# Mutations at the interface of a nanobody designed against ribosomal protein uL22

## The starting design and its position on the target

The starting design was a nanobody (VHH) of 113 residues, modelled against the large ribosomal subunit protein uL22 from the Terrabacteria group.

Target sequence: MEVKAIIKGVRISPIKLRLTADMIRGKSVSEAKNIVNNYNSKPARIIKKALDSVVANAVNNNKLDENKLYVKEVRIDMGQVLKRRVPGSRGSIDKNDHRTSHVVIVVDEK

Starting nanobody sequence: QVQLQESGGGLVQAGGSLRLSCAASGNLSLINVVGWYRQAPGKEREFVAAIFRNGMTVYADSVKGRFTISRDNAKNTVYLQMNSLKPEDTAVYYCASTESDYWGQGTQVTVSS

All structures and binding changes described here were computed, and none was measured in the laboratory. Residues are numbered sequentially along each chain, without an antibody numbering scheme.

The nanobody lay across a largely helical face of the target. Its framework residues Tyr37 and Phe47 covered target Leu19 and Asp22, with Tyr37 hydrogen bonding to Asp22 and to the Leu19 backbone, and Phe47 also reaching target Met23. In CDR1, Val33 packed against target Leu19, Met23 and Tyr39, while Asn32 rested on Tyr39.

In CDR2, Ala50, Phe52, Met56 and Val58 spread over a patch formed by target Met23, Ile35, Asn38 and Tyr39, and Asn54 hydrogen bonded to Asn38. CDR3 contributed Thr98, against target Tyr39, and Asp101, in a salt bridge with target Lys16.

## M56G

Variant M56G behaved in the model as a binder equivalent to the starting design, and was not retained. Binder Met56 had lain against target Ile35 and Asn38, whereas glycine made no persistent contact. Since the whole side chain could be removed without evident cost, this packing was probably dispensable.

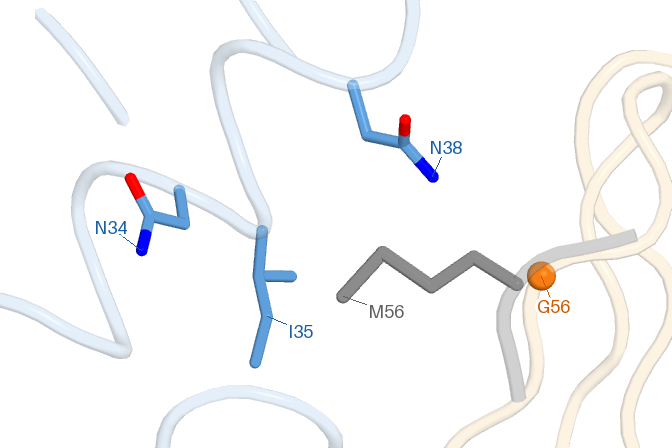
M56G beside target Asn34, Ile35 and Asn38, with the old side chain in gray, the new one in orange and target residues in blue. In every panel, a dashed line is a polar contact in that particular model; the discussion ignores those that don't recur across predictions.

## Y102K

The Y102K variant brought neither gain nor loss in predicted binding and was set aside. Binder Tyr102, in CDR3, had no lasting contact with the target, and lysine only grazed target Ile15. The added positive charge apparently found no useful partner.

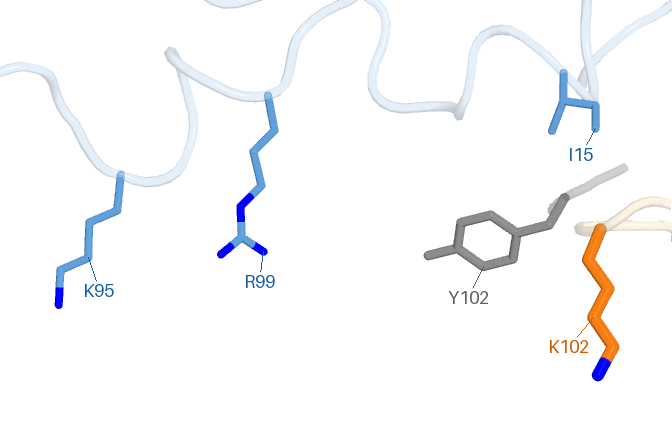
Y102K with target Ile15, Lys95 and Arg99.

## V58A

The V58A variant's predicted binding fell short of the starting design's, so valine stayed. Binder Val58 had packed against both Met23 and Ile35 of the target; alanine lost Ile35 and scarcely reached Met23. A single methyl group was probably too small to span these hydrophobic side chains.

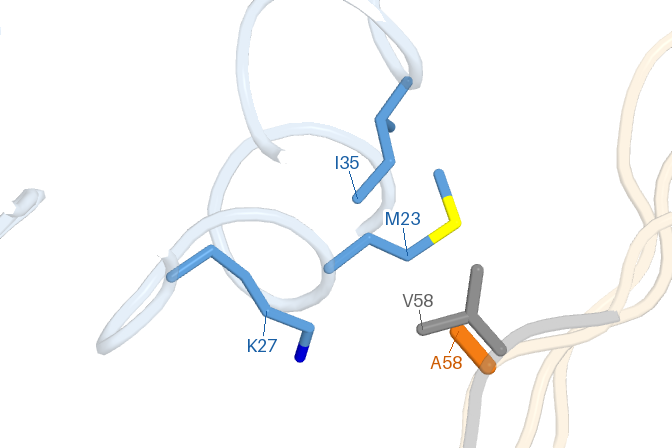
V58A with target Met23, Lys27 and Ile35.

## G35R

The modelled interface after G35R was plausibly less stable, and the mutation was dropped. Binder Gly35, in CDR1, had only brushed target Leu19. Arginine packed against that leucine and hydrogen bonded to its backbone, but binder Val33 lost target Leu19 and Met23, and binder Phe47 lost Leu19. The long side chain seems to have made its contacts at its neighbours' expense.

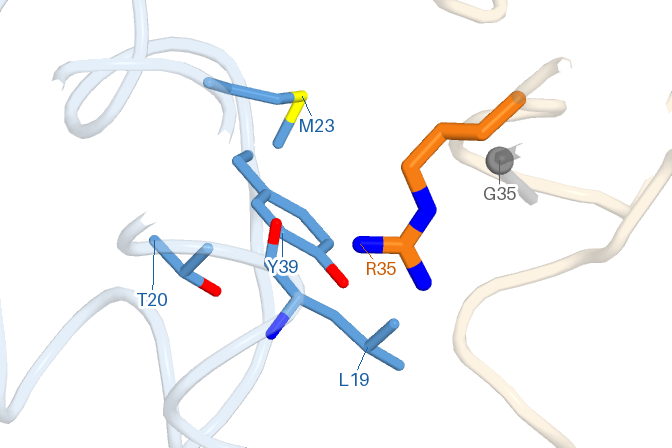
G35R with target Leu19, Thr20, Met23 and Tyr39.

## Y102F

In the Y102F variant, the binder's predicted hold on the target was essentially unchanged, and tyrosine was kept. Neither aromatic residue engaged the target consistently, which suggested that the tyrosine hydroxyl contributed little.

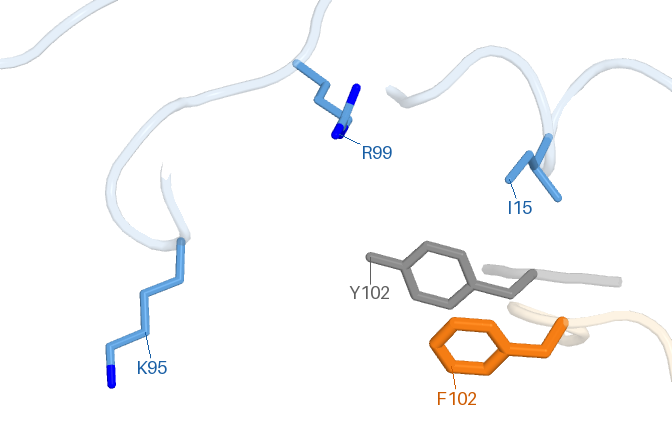
Y102F with target Ile15, Lys95 and Arg99.

## Y102L

It would seem that Y102L left predicted affinity lower, and it was discarded. Leucine, like tyrosine, had no regular target contact, yet the nanobody shifted. Binder Lys64 gained a salt bridge with target Glu31, binder Glu99 a hydrogen bond to target Tyr39, and binder Asp101 packing against target Ile15. Meanwhile, binder Asn32, Val33 and Tyr37 lost their packing with target Tyr39, Met23 and Leu19, respectively.

The new contacts may not have compensated for those lost. The contacts did not explain why leucine moved the binder when lysine and phenylalanine were tolerated.

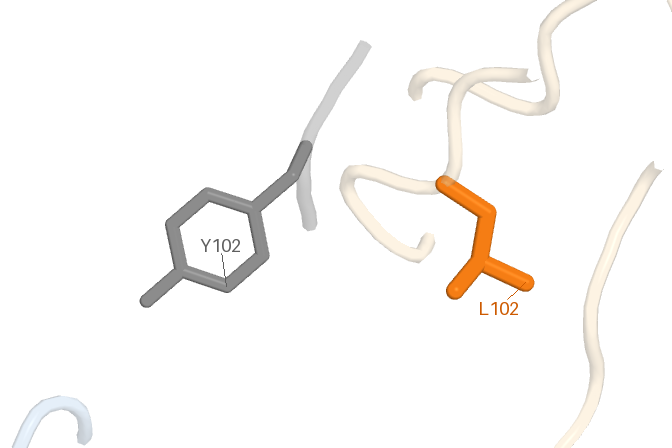
Y102L, with the old binder superimposed on the new pose and no target residue near enough to be drawn.

## T98A

Variant T98A behaved as an improved binder in the prediction and became the best design so far. Binder Thr98 had rested on target Tyr39, whereas alanine packed against target Leu19. A small, nonpolar side chain plausibly suited the leucine surface, and avoided placing a hydroxyl group in hydrophobic surroundings.

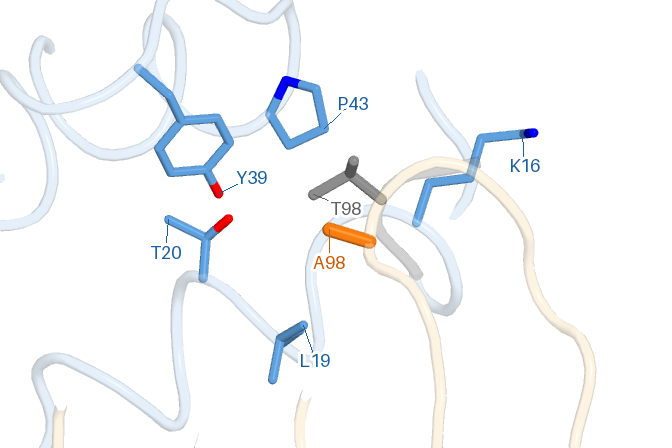
T98A with target Lys16, Leu19, Thr20, Tyr39 and Pro43.

## V58G and D101Y

The variant combining V58G and D101Y was predicted to bind far worse than the T98A design and was dropped. Gly58 retained only a glancing contact with target Met23 and none with Ile35. Tyr101 packed against target Ile15, as Asp101 had done in the T98A design. Binder Phe52 gained target Ile35 but lost Asn38, binder Asn54 lost its hydrogen bond to Asn38, and binder Val33 lost target Met23.

The earlier alanine result made the removal of Val58 a likely contributor, although the effects of the paired mutations could not be separated.

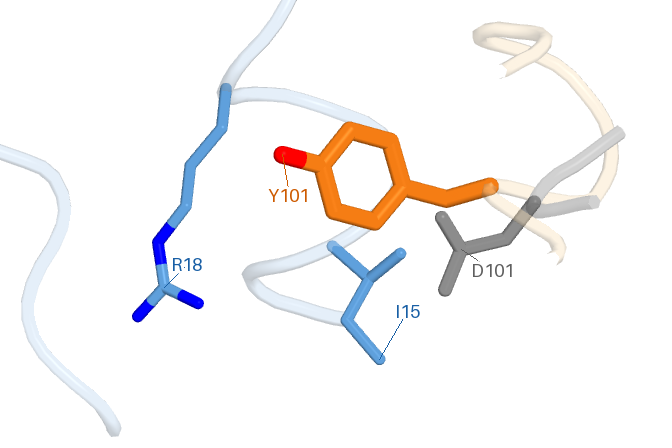
D101Y with target Ile15 and Arg18.

## V58K

The V58K variant's predicted binding fell far below that of the best design so far, and it was rejected. The model could not place this variant reliably, so no new contacts could be assigned. A long, charged side chain was presumably ill suited to the hydrophobic site that valine had occupied against target Met23 and Ile35.

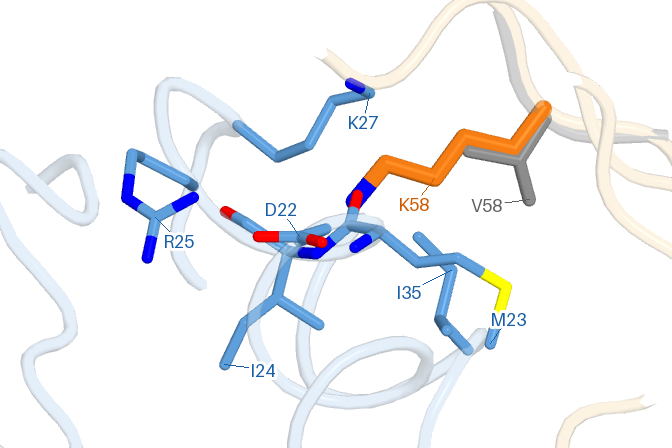
V58K superimposed on the earlier design's pose, with target residues including Asp22, Met23, Lys27 and Ile35.

## F52I and S100N

The modelled interface after F52I and S100N was plausibly more stable, and both mutations joined T98A in the best design so far. Binder Phe52 had contacted target Met23, Asn38 and Tyr39; isoleucine kept Asn38 and Tyr39. In CDR3, Ser100 had made no sustained contact, while asparagine lightly touched target Ile15. Binder Asn54 also gained a hydrogen bond to the backbone of target Asn38.

The smaller residue at position 52 may have let CDR2 settle more favourably, but neither mutation was tested alone.

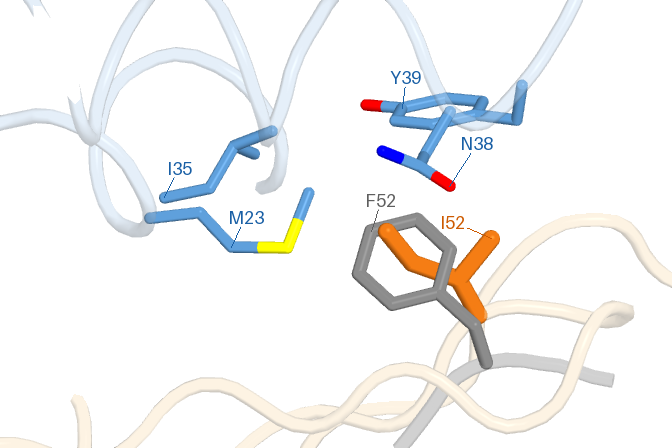
F52I with target Met23, Ile35, Asn38 and Tyr39.

## Y59D

In the Y59D variant, the predicted hold on the target matched that of the best design so far, and the mutation was not adopted. Binder residue 59 hydrogen bonded to target Lys27 through its own backbone, whether tyrosine or aspartate, which probably explained the tolerance. Binder Ile52 gained contact with target Met23, without evident benefit.

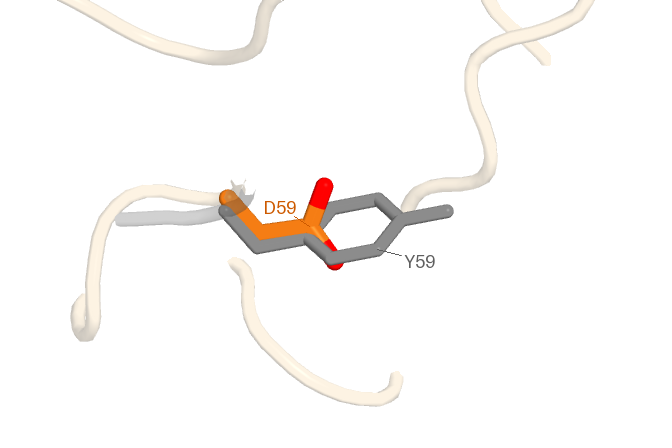
Y59D, with no target residue near enough to be drawn.

## G35P

G35P appeared to leave predicted affinity higher, and it was added to the best design so far. Where glycine had only skimmed target Leu19, proline packed against it. Binder Asn32 and Val33 gained packing with target Tyr39, and Asn32 a hydrogen bond to the backbone of target Asn40. In exchange, binder Val33 and Ala50 lost target Met23, and binder Ile52 lost target Asn38.

Unlike arginine, the compact ring reached Leu19 without displacing Val33 or Phe47 from it. Proline may also have restricted the backbone in a useful conformation.

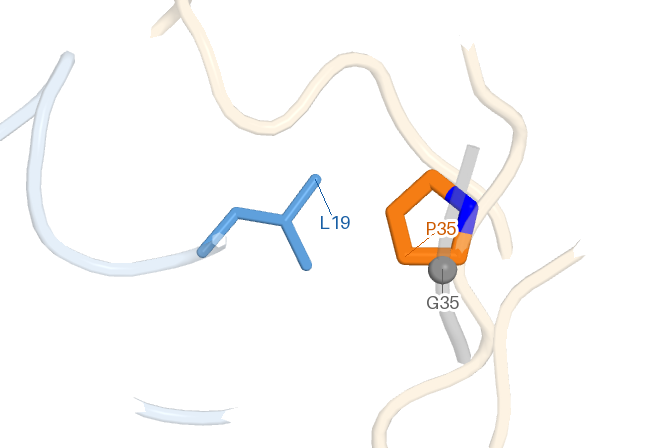
G35P with target Leu19.

## N32H and N54K

The variant carrying N32H and N54K behaved in the model as a compromised binder relative to the G35P design, and was discarded. Binder Asn32 had packed against target Tyr39 and hydrogen bonded to the Asn40 backbone, whereas histidine made only marginal contact with either. Binder Asn54 had hydrogen bonded to target Asn38, whereas lysine found no stable partner. Binder Ala50 regained target Met23.

The short amides probably suited this polar edge better, although either mutation could have caused the decline.

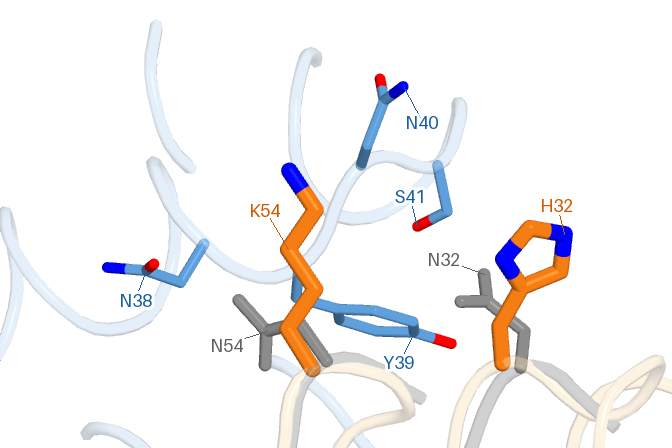
N32H and N54K with target Asn38, Tyr39, Asn40 and Ser41.

## N100F

The N100F variant offered no predicted gain or loss against the best design so far, so asparagine remained. The faint contact between binder Asn100 and target Ile15 disappeared, and binder Ala50 again reached target Met23. Tolerance of so different a side chain suggested that position 100 carried little of the interface.

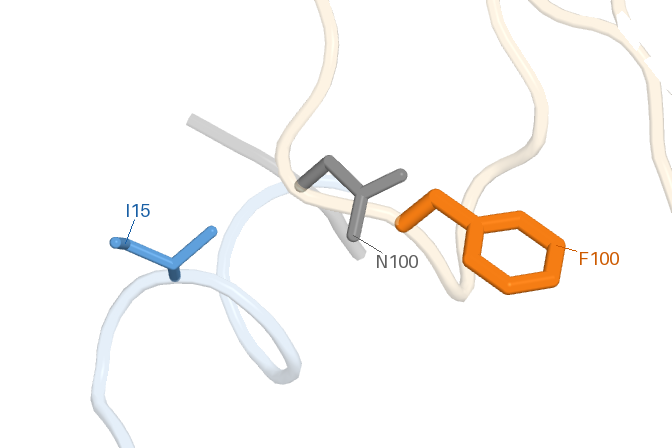
N100F with target Ile15.

## P35M and E99M

With P35M and E99M together, predicted binding underperformed the best design so far, and neither was kept. Binder Met35 contacted target Leu19, as proline had, and extended to Met23, which binder Ala50 also regained. However, binder Val33 and Phe47 both lost Leu19. Binder Glu99 had lightly touched target Ile15 and Lys16, while methionine there made no consistent contact.

The displacement from Leu19 echoed G35R and suggested that long side chains crowded position 35, though a contribution from E99M could not be excluded.

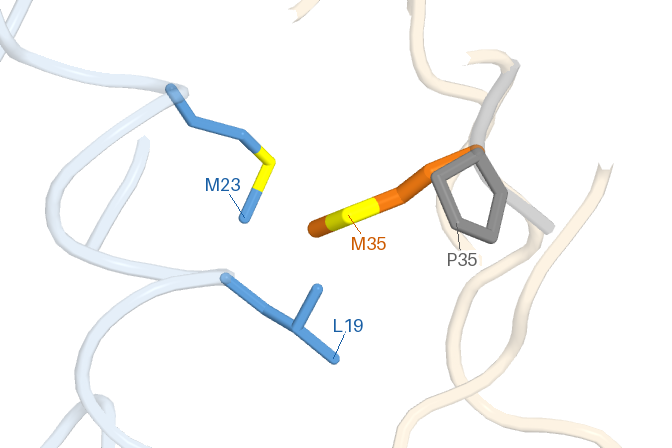
P35M with target Leu19 and Met23.

## D101K

The modelled interface after D101K was plausibly as stable as before, and aspartate was retained. Binder Asp101 had packed against target Ile15, whereas lysine did not stay in contact with the target. The salt bridge to target Lys16 seen in the starting design was already absent, which may explain why reversing the charge mattered so little.

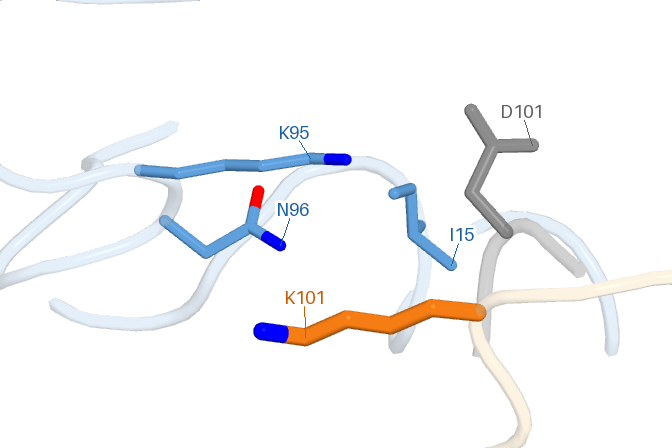
D101K with target Ile15, Lys95 and Asn96.

## V58L

In the V58L variant, the predicted hold on the target was weaker than in the best design so far, so valine was kept. Leucine packed against target Met23 and Ile35 just as valine had, and the contacts alone did not explain the decline. Considered alongside the other substitutions here, it suggested a need for valine's size and branching as well as its hydrophobicity.

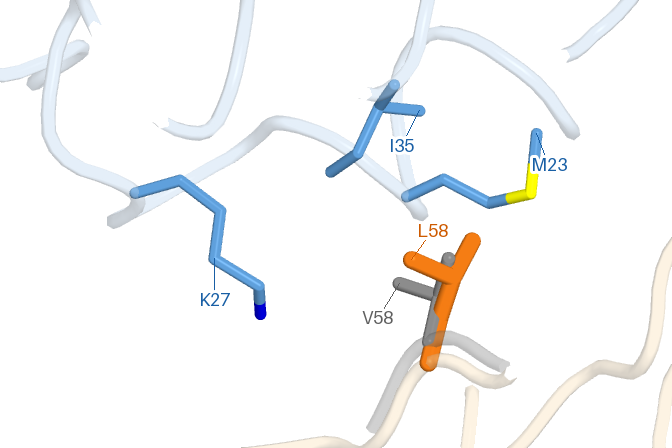
V58L with target Met23, Lys27 and Ile35.

## The final design and the preferences of the target

The best design overall carried G35P, F52I, T98A and S100N. It was predicted to bind far better than the starting design, with a confidently modelled interface.

Final nanobody sequence: QVQLQESGGGLVQAGGSLRLSCAASGNLSLINVVPWYRQAPGKEREFVAAIIRNGMTVYADSVKGRFTISRDNAKNTVYLQMNSLKPEDTAVYYCASAENDYWGQGTQVTVSS

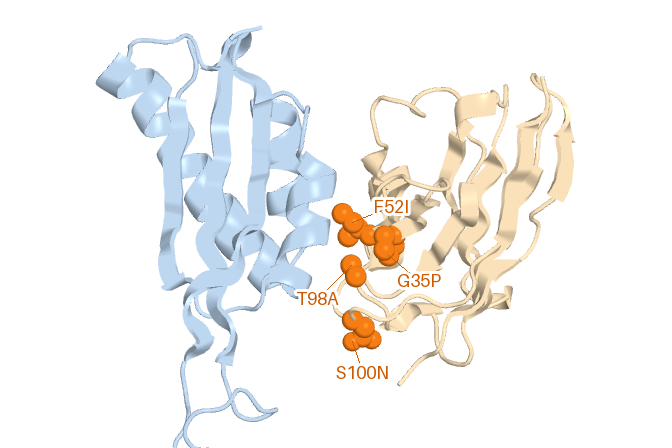
The final complex, with the target in pale blue, the binder in pale orange and side chains that differ from the start as orange spheres.

The predictions favoured close, nonpolar packing around target Leu19, supplied by binder Val33, Pro35, Tyr37, Phe47 and Ala98. Proline was preferred to glycine at position 35, and alanine to threonine at 98. Target Met23 and Ile35 were best served by valine at binder position 58. Target Tyr39 was covered by binder Asn32, Val33 and Ile52, the last favoured only as part of a pair with S100N.

Around this core, the predictions favoured keeping the short amides of binder Asn32 and Asn54, which hydrogen bonded to target Asn40 and Asn38, although they were only tested together. Binder Tyr37 bonded to target Asp22 and binder Lys64 paired with target Glu31, but neither binder residue was varied. Binder positions 56, 59, 100 and 101 each tolerated a very different side chain without predicted gain.

The changes to avoid, on these predictions, were long side chains at position 35, smaller, larger or charged replacements for Val58, leucine at 102, and the joint replacement of Asn32 and Asn54. More generally, the predictions favoured compact side chains that complemented the target's hydrophobic patch without pushing their neighbours off it.